# Tuning an antibody against an Alicyclobacillus DUF6504 protein

The target is a DUF6504 domain-containing protein from Alicyclobacillus, possibly just one domain of it. An antibody Fv is modelled against a site made of strands and adjoining loops.

Target sequence: MSRLVRRPLAVLRWKDDLPLSFVYEGQRHQVRWILDEWWEMGEWWRAGRDRRMVRVWTDVGACMDLECEEGVWRVYRIWD

Starting antibody: VH: QVQLVQSGAEVKKPGASVKVSCKAFGYTFLDYLIHWVRQAPGQGLEWVGWIAIIGGITIYAQKFQGRVTMTRDTSISTAYMELSRLRSDDTAVYYCARSSLMGGYLDIWGQGTMVTVSS VL: DIQMTQSPSSVSASVGDRVTIACRASESIDNFLNWYQQRPGKAPQLLIYAASTLQSGVPSRFSGSGSGTDFTLTINSLQPEDFATYYCQQSHQNDLTFGGGTKLEIK

The two are predicted to dock like this:
């Protein structure tokens, strides 16, 4: 089961331009595993850009899809 | 137009506390971190911590853990840093500065607040 | 913590000179390195972020280079207003650390 949230996170530490750890809704998350990576293409008629997508498993047991658009990372989806 | 304006200079005795304010103008306060950085007379810059304005989450440098509290009041776009159990080596100029939630560079700095701790 | 080492601690130079300031990180910080200028009695001001990108309004005589652990700030053709203290700062971890500073003095 999943929820689209599309909400900001605050980065604590980077690794290879990825958020290795971050704060989301008052909780610190340390990435334990990168489960998947993919790109979602932007629409040709929109000003928006392609988004880099990363599915992560964190130390508090969360599974999340993170999105990056124009250098800004957000939590896109939470799997529960 | 974008600026951070800090409260005035403070003189304190050892053992007291000080609370410095930092008011934001000209940008969406909620979208940023506020960092606190201090500089003892004739010395370099030392990071104290930050607060994420959305949610109020704080991270403090280990040296200040247990003595510093950072808060904010979103209704007046103001961040605060309170430092307790002051000692003479806390004498410094205290700056607030902003960064994005991605962290990184401090693009706007307050004018600084001199805190003098003397016996 | 990531330790930042600046060298030299001070340098004397004349207007028109070219000056290079070095900054070394204790571990790789990729390009997460920023430079600040602090004039006496003033707050620091951002000069360069992401190792080499000039902040808006910064004169083109300033440039930054490097990646990983070794970085430089270069000032071409020094102007009188450039006599100040310069700091590097890493943002690879959002527990920020600064170099010790380099004071640029008029000869």
């Amino acid at each position: 089961m999943s929820r689209l949230v599309r909400r900001p996170l605050a980065v604590l530490r980077w690794k290879d331009d990825l958020p290795l750890s971050f704060v989301y809704e008052g909780q610190r998350h340390q990435v334990r595993w990168i489960l998947d990576e993919w790109w979602e293409m932007g629409e040709w008629w929109r000003a928006g850009r392609d988004r880099r997508m990363v599915r992560v498993w964190t130390d508090v047991g969360a599974c999340m899809d993170l999105e990056c658009e124009e250098g800004v990372w957000r939590v896109y989806r939470i799997w529960d | 137009q974008v600026q951070l304006v800090q409260s005035g200079a403070e003189v304190k005795k050892p053992g007291a506390s000080v609370k410095v304010s930092c008011k934001a103008f000209g940008y969406t306060f909620l979208d940023y971190l506020i960092h606190w950085v201090r500089q003892a007379p004739g010395q370099g810059l030392e990071w104290v911590g930050w607060i994420a304005i959305i949610g109020g989450i704080t991270i403090y440098a280990q040296k200040f853990q247990g003595r510093v509290t950072m808060t904010r009041d979103t209704s007046i776009s103001t961040a605060y840093m309170e430092l307790s159990r002051l000692r003479s080596d806390d004498t410094a100029v205290y700056y607030c500065a902003r960064s994005s939630l991605m962290g990184g560079y401090l693009d706007i700095w307050g004018q600084g607040t001199m805190v003098t701790v003397s016996s | 913590d990531i330790q930042m080492t600046q060298s030299p601690s001070s340098v004397s130079a004349s207007v028109g000179d070219r000056v290079t300031i070095a900054c070394r990180a204790s571990e790789s910080i990729d390009n997460f390195l920023n430079w600040y200028q602090q004039r006496p009695g003033k707050a620091p001001q951002l000069l360069i972020y992401a190792a080499s990108t000039l902040q808006s309004g910064v004169p083109s005589r300033f440039s930054g280079s490097g990646s990983g652990t070794d970085f430089t700030l270069t000032i071409n053709s020094l102007q009188p207003e450039d006599f100040a203290t310069y700091y590097c700062q890493q943002s690879h971890q959002n527990d920020l650390t600064f170099g010790g500073g380099t004071k640029l003095e008029i000869k």

Numbering is sequential along each chain. Antibody residues are marked VH or VL, and unmarked residues belong to the target.

The site centres on the strand from Ala10 to Trp14, which offers backbone hydrogen bonds, nonpolar side chains and the positive charge of Arg13. All structures and binding outcomes here come from computation, not measurement. Each variant is compared with the baseline, the best design so far.

## VL F32R

VL Phe32, in CDR-L1, rests against Trp14. What happens when arginine takes its place?

Result: Predicted binding is improved, and the variant becomes the baseline. Arginine still lies against Trp14 and adds a hydrogen bond to the Asp16 backbone, while VL Gln93 switches from packing against Arg13 to hydrogen bonding with it. Combining a long stem with a polar tip probably helps.

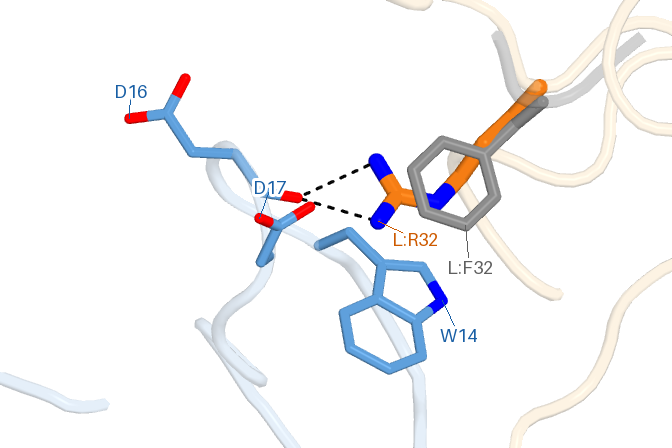
VL F32R, with the old side chain gray, the new one orange, and target Trp14, Asp16 and Asp17 blue. Only one of the repeated predictions is pictured each time, with dashes for its possible hydrogen bonds; the text follows the consensus of the predictions, so the two can differ.

## VH M102K

VH Met102, in CDR-H3, nestles among Val11, Trp14, Val72 and Trp73, and its backbone hydrogen bonds to Trp14. How does lysine fare here?

Result: Predicted binding is greatly reduced, so methionine stays. The variant has no reliable modelled pose, but burying a charge among nonpolar residues is the likely cost.

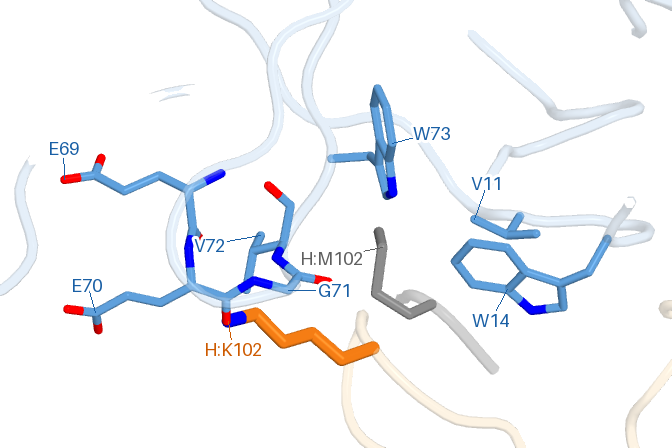
VH M102K laid onto the earlier pose, near Val11, Trp14, Val72 and Trp73.

## VL Q93E

VL Gln93, in CDR-L3, hydrogen bonds to Arg13. What does glutamate change?

Result: The replacement improves predicted binding and is kept. Glutamate lies along Arg13 and forms a salt bridge with it, and VL Arg32 gains a bridge to Asp17. Better charge matching plausibly explains the gain.

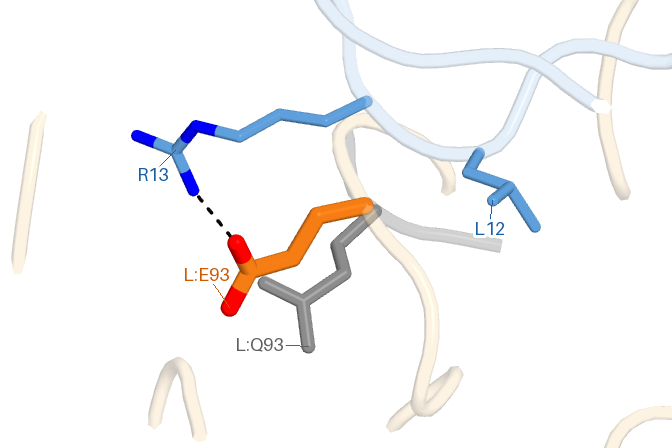
VL Q93E beside Leu12 and Arg13.

## VH S99F

VH Ser99, in CDR-H3, makes no consistent contact with the target. What follows from putting phenylalanine there?

Result: Predicted binding is reduced, and the baseline stands. The ring meets the target's Trp33, but the antibody sits in a different pose, suggesting that the original arrangement cannot easily accommodate the bulk.

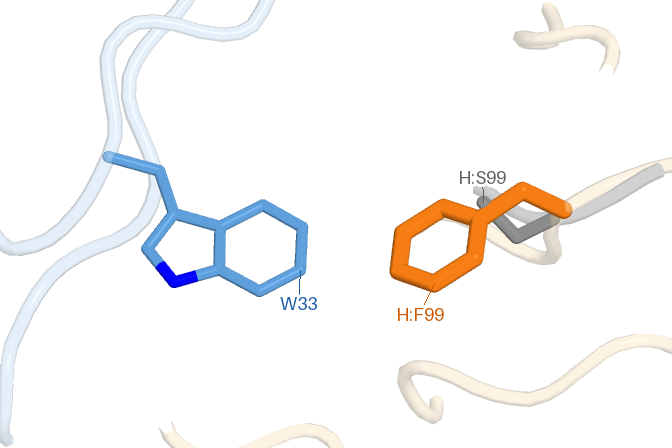
VH S99F near Trp33, with the old binder laid onto the new pose.

## VL H92L

VL His92, in CDR-L3, touches Trp14 and hydrogen bonds to its backbone through both main chain and side chain. How does leucine compare?

Result: With predicted binding improved, leucine joins the baseline. The main-chain bond and Trp14 packing remain, while the side-chain bond goes. Asp16 loses both its hydrogen bond with VL Arg32 and its closeness to the like-charged VL Asp30. A better nonpolar fit, less repulsion, or both may outweigh the lost bonds.

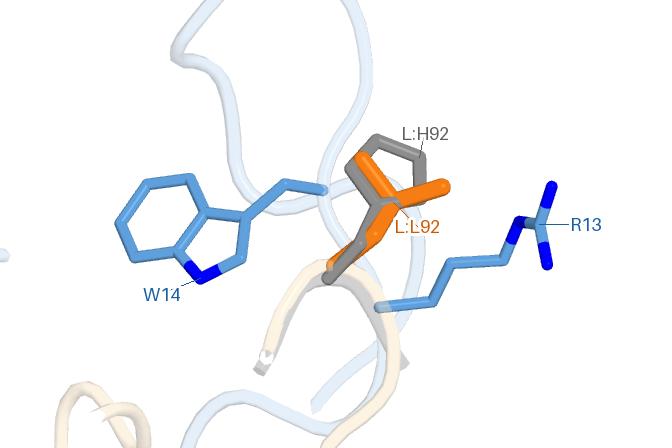
VL H92L beside Arg13 and Trp14.

## VL R32M

VL Arg32 now lies against Trp14 and pairs with Asp17. What if it becomes methionine?

Result: Predicted binding is sharply reduced, and arginine is retained. Methionine preserves the Trp14 contact but cannot form the salt bridge, which probably accounts for part of the loss.

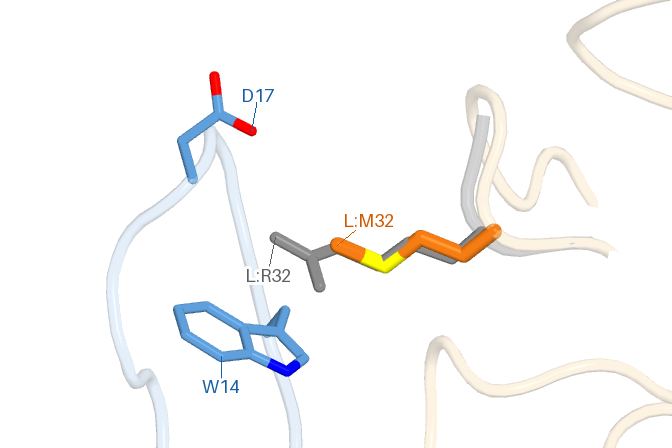
VL R32M with Trp14 and Asp17.

## VL L92E

VL Leu92 meets Trp14 through packing and a main-chain hydrogen bond. How does glutamate do in its place?

Result: It greatly reduces predicted binding, so leucine remains. No dependable pose emerges, though a carboxylate is likely to lose water against the tryptophan ring without compensation.

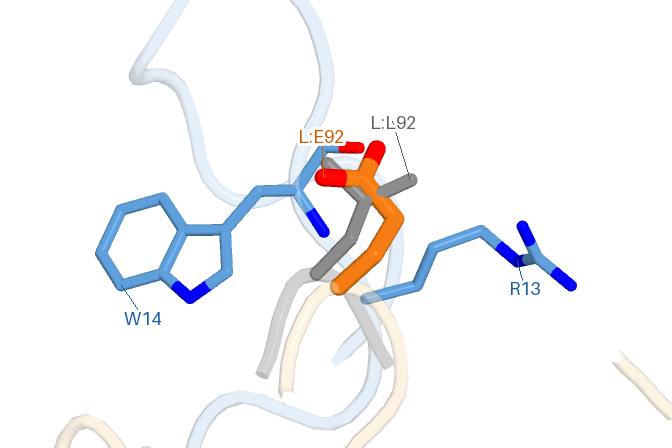
VL L92E next to Arg13 and Trp14.

## VL R32Y

Tyrosine offers a ring and a hydroxyl. What happens when it replaces VL Arg32, the partner of Trp14 and Asp17?

Result: Predicted binding is strongly reduced, and the baseline holds. The antibody cannot be placed with confidence, so its contacts are unknown. Losing the positive charge may contribute.

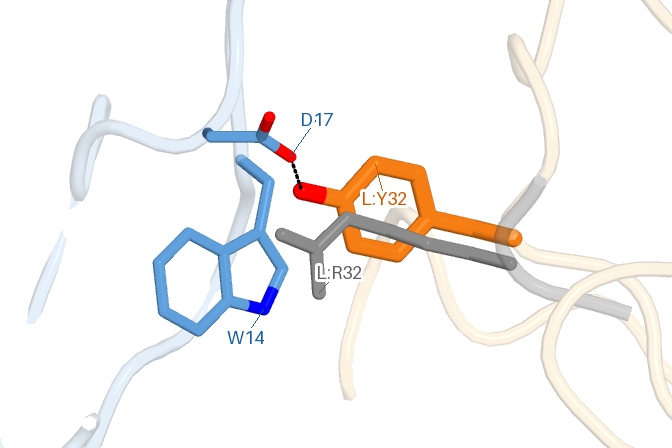
VL R32Y near Trp14 and Asp17.

## VL R32K

VL Arg32 brings a positive charge to its contacts with Trp14 and Asp17. Is lysine equivalent?

Result: Lysine reduces predicted binding and is not adopted. Both packing and salt bridge persist, so the contacts do not explain the difference. Arginine's broad, flat tip may simply fit better.

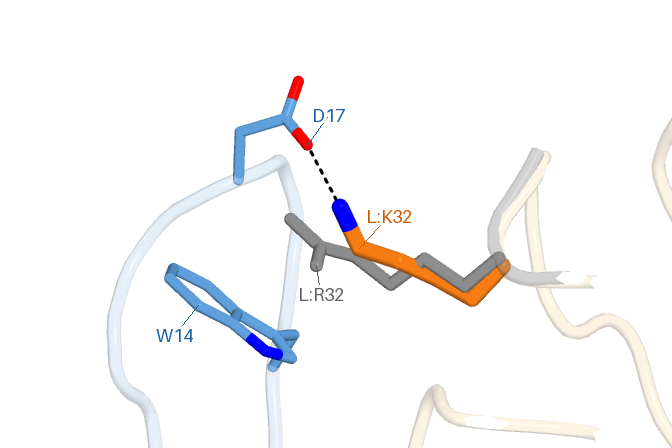
VL R32K alongside Trp14 and Asp17.

## VL E93F

VL Glu93 lies along Arg13 and pairs with its charge. Aromatic rings can also interact with arginine, so how does phenylalanine fare?

Result: Predicted binding is reduced by a wide margin, and glutamate stays. Without a trustworthy pose, one can only infer that this position prefers a smaller, polar partner for Arg13.

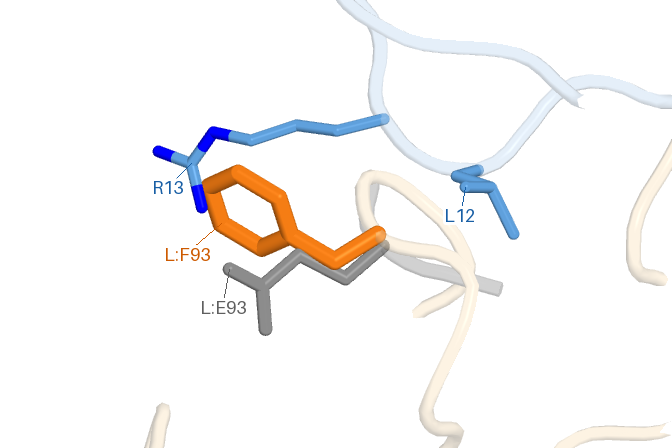
VL E93F laid onto the earlier pose, beside Leu12 and Arg13.

## VH L101K

VH Leu101, in CDR-H3, covers Ala10 and shares a backbone hydrogen bond with Val11. What does lysine do here?

Result: The variant is set aside, its predicted binding greatly reduced. Its pose is uncertain, but a charge may be poorly tolerated where a nonpolar contact adjoins paired backbones.

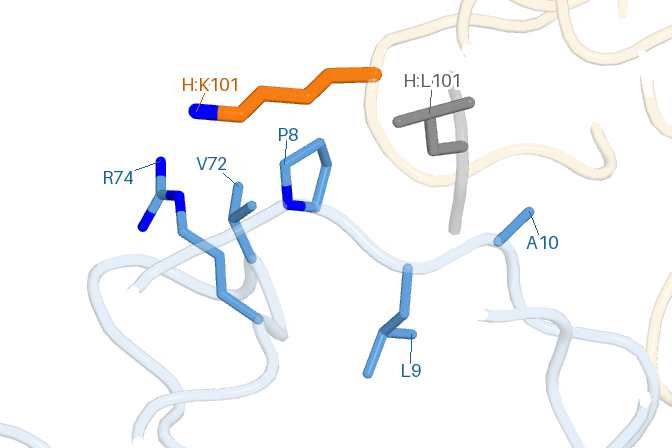
VH L101K laid onto the earlier pose, near Pro8, Leu9, Ala10, Val72 and Arg74.

## VH A52M

VH Ala52, in CDR-H2, has no stable target contact. Does methionine make a difference?

Result: Predicted binding is improved, and the replacement is carried forward. The longer, flexible side chain reaches Ala10, probably filling space that alanine leaves empty.

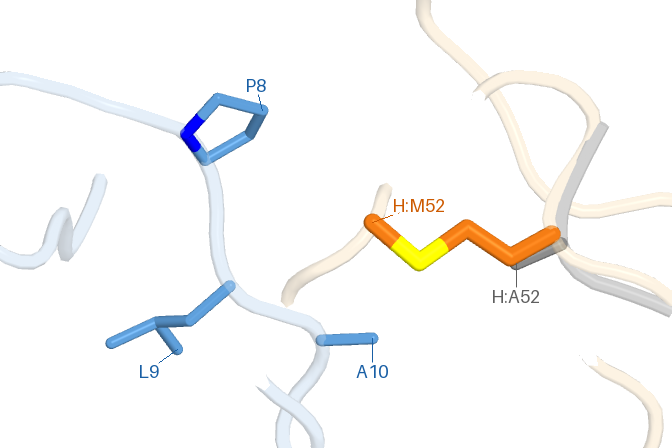
VH A52M with Pro8, Leu9 and Ala10.

## VH I54L

VH Ile54, in CDR-H2, only grazes Pro8. What comes of moving its branch point by switching to leucine?

Result: Predicted binding is essentially unchanged, so the baseline keeps isoleucine. Leucine also just brushes Pro8, and so light a contact seems indifferent to the change in shape.

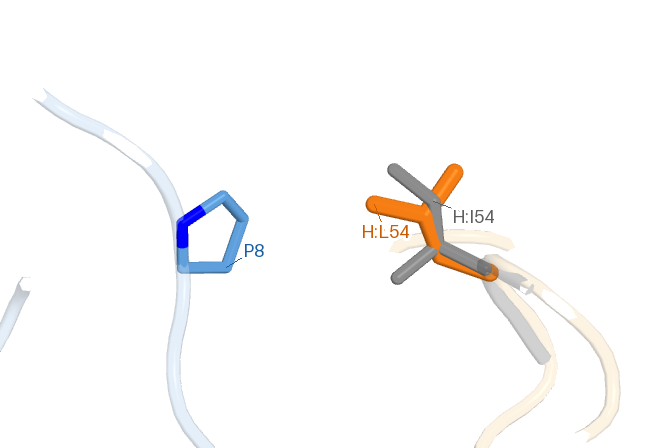
VH I54L beside Pro8.

## VL R32F

VL Arg32 still engages Trp14 and Asp17. How does the original phenylalanine perform in the present baseline?

Result: Reverting reduces predicted binding, and arginine stays. The ring contacts Trp14, but the salt bridge is gone, a likely cause of the loss. The contacts do not explain why methionine and tyrosine cost more.

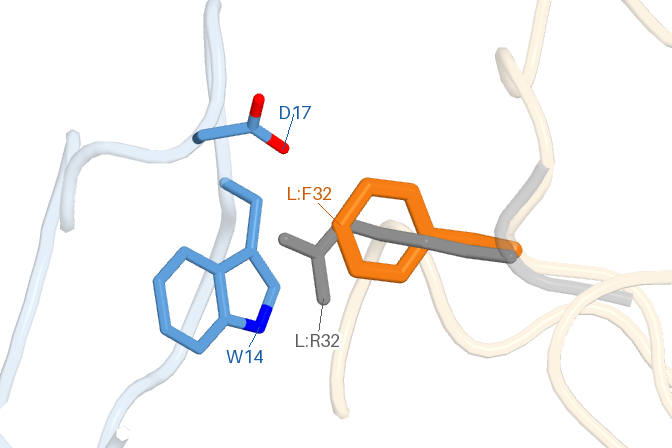
VL R32F with Trp14 and Asp17.

## VH M52Y

VH Met52 sits against Ala10. What does tyrosine bring?

Result: Predicted binding is reduced, leaving methionine in place. Tyrosine touches Val23 as well as Ala10, so extra contact alone is not enough. Its rigid ring may adapt less well to the space.

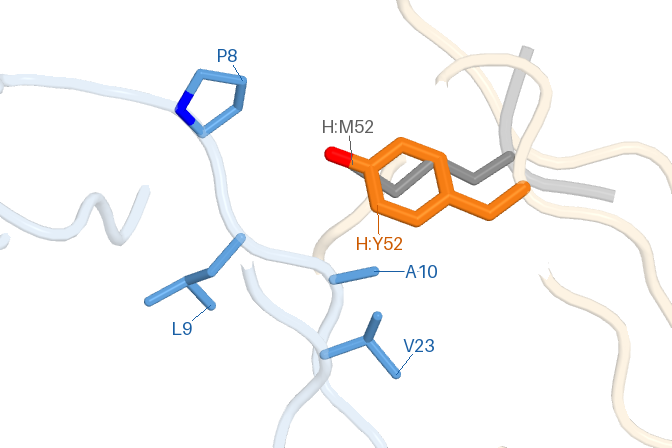
VH M52Y among Pro8, Leu9, Ala10 and Val23.

## VH I57A

VH Ile57, in CDR-H2, leans on Val23 and Gly26. What is the effect of shortening it to alanine?

Result: Predicted binding is improved, making this the baseline. Alanine hardly reaches either residue, but VH Met52 now also contacts Pro8 and Leu9. Removing bulk may let the loop settle more snugly.

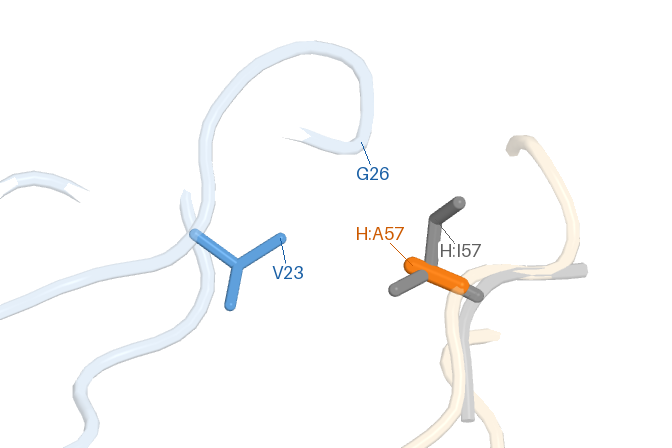
VH I57A near Val23 and Gly26.

## VL E27D

VL Glu27, in CDR-L1, forms a salt bridge with Arg13. How does the shorter aspartate compare?

Result: The change leaves predicted binding about the same, and glutamate is retained. Aspartate makes no lasting target contact, and VL Glu93 also loses its bridge to Arg13. The contacts do not explain why this costs so little.

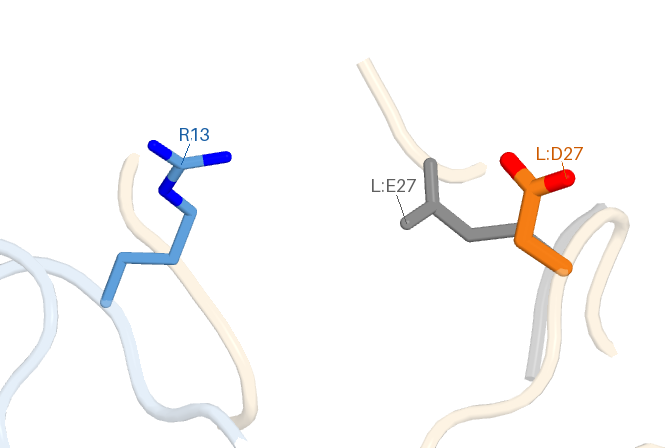
VL E27D beside Arg13.

## The resulting design

The best design combines VH A52M/I57A with VL F32R/H92L/Q93E. Its predicted binding is greatly improved over the start, and its interface is modelled with confidence.

Final antibody: VH: QVQLVQSGAEVKKPGASVKVSCKAFGYTFLDYLIHWVRQAPGQGLEWVGWIMIIGGATIYAQKFQGRVTMTRDTSISTAYMELSRLRSDDTAVYYCARSSLMGGYLDIWGQGTMVTVSS VL: DIQMTQSPSSVSASVGDRVTIACRASESIDNRLNWYQQRPGKAPQLLIYAASTLQSGVPSRFSGSGSGTDFTLTINSLQPEDFATYYCQQSLENDLTFGGGTKLEIK

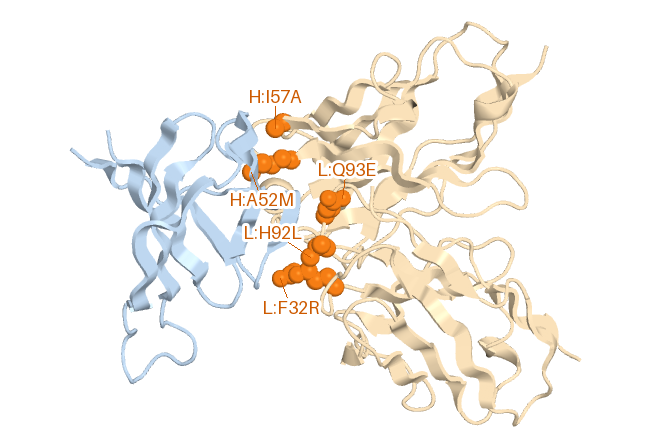
The final complex, with the target pale blue, the binder pale orange, and side chains that differ from the start as orange spheres.

## What this target wants

The predictions favor a binder that hydrogen bonds to the backbone of the target's strand: VH Leu101 to Val11, VL Asn94 to Val11 and Leu12, and VL Leu92 to Trp14. Nonpolar side chains suit VH 101, VH 102 and VL 92, where each charged replacement tried is very costly. VH Trp50 and VH Ile59 cover Leu12, although no variant tests them.

Charge is favored where it has a partner. Arginine is the best residue tried at VL 32, spanning Trp14 and Asp17, and even lysine falls short. Glutamate is preferred at VL 93 beside Arg13, though the salt bridges to Arg13 do not appear essential.

In CDR-H2, the predictions favor flexible methionine at VH 52 together with small alanine at VH 57. They argue against the aromatic replacements tried at VH 52, VH 99, VL 32 and VL 93, even where a ring adds a contact.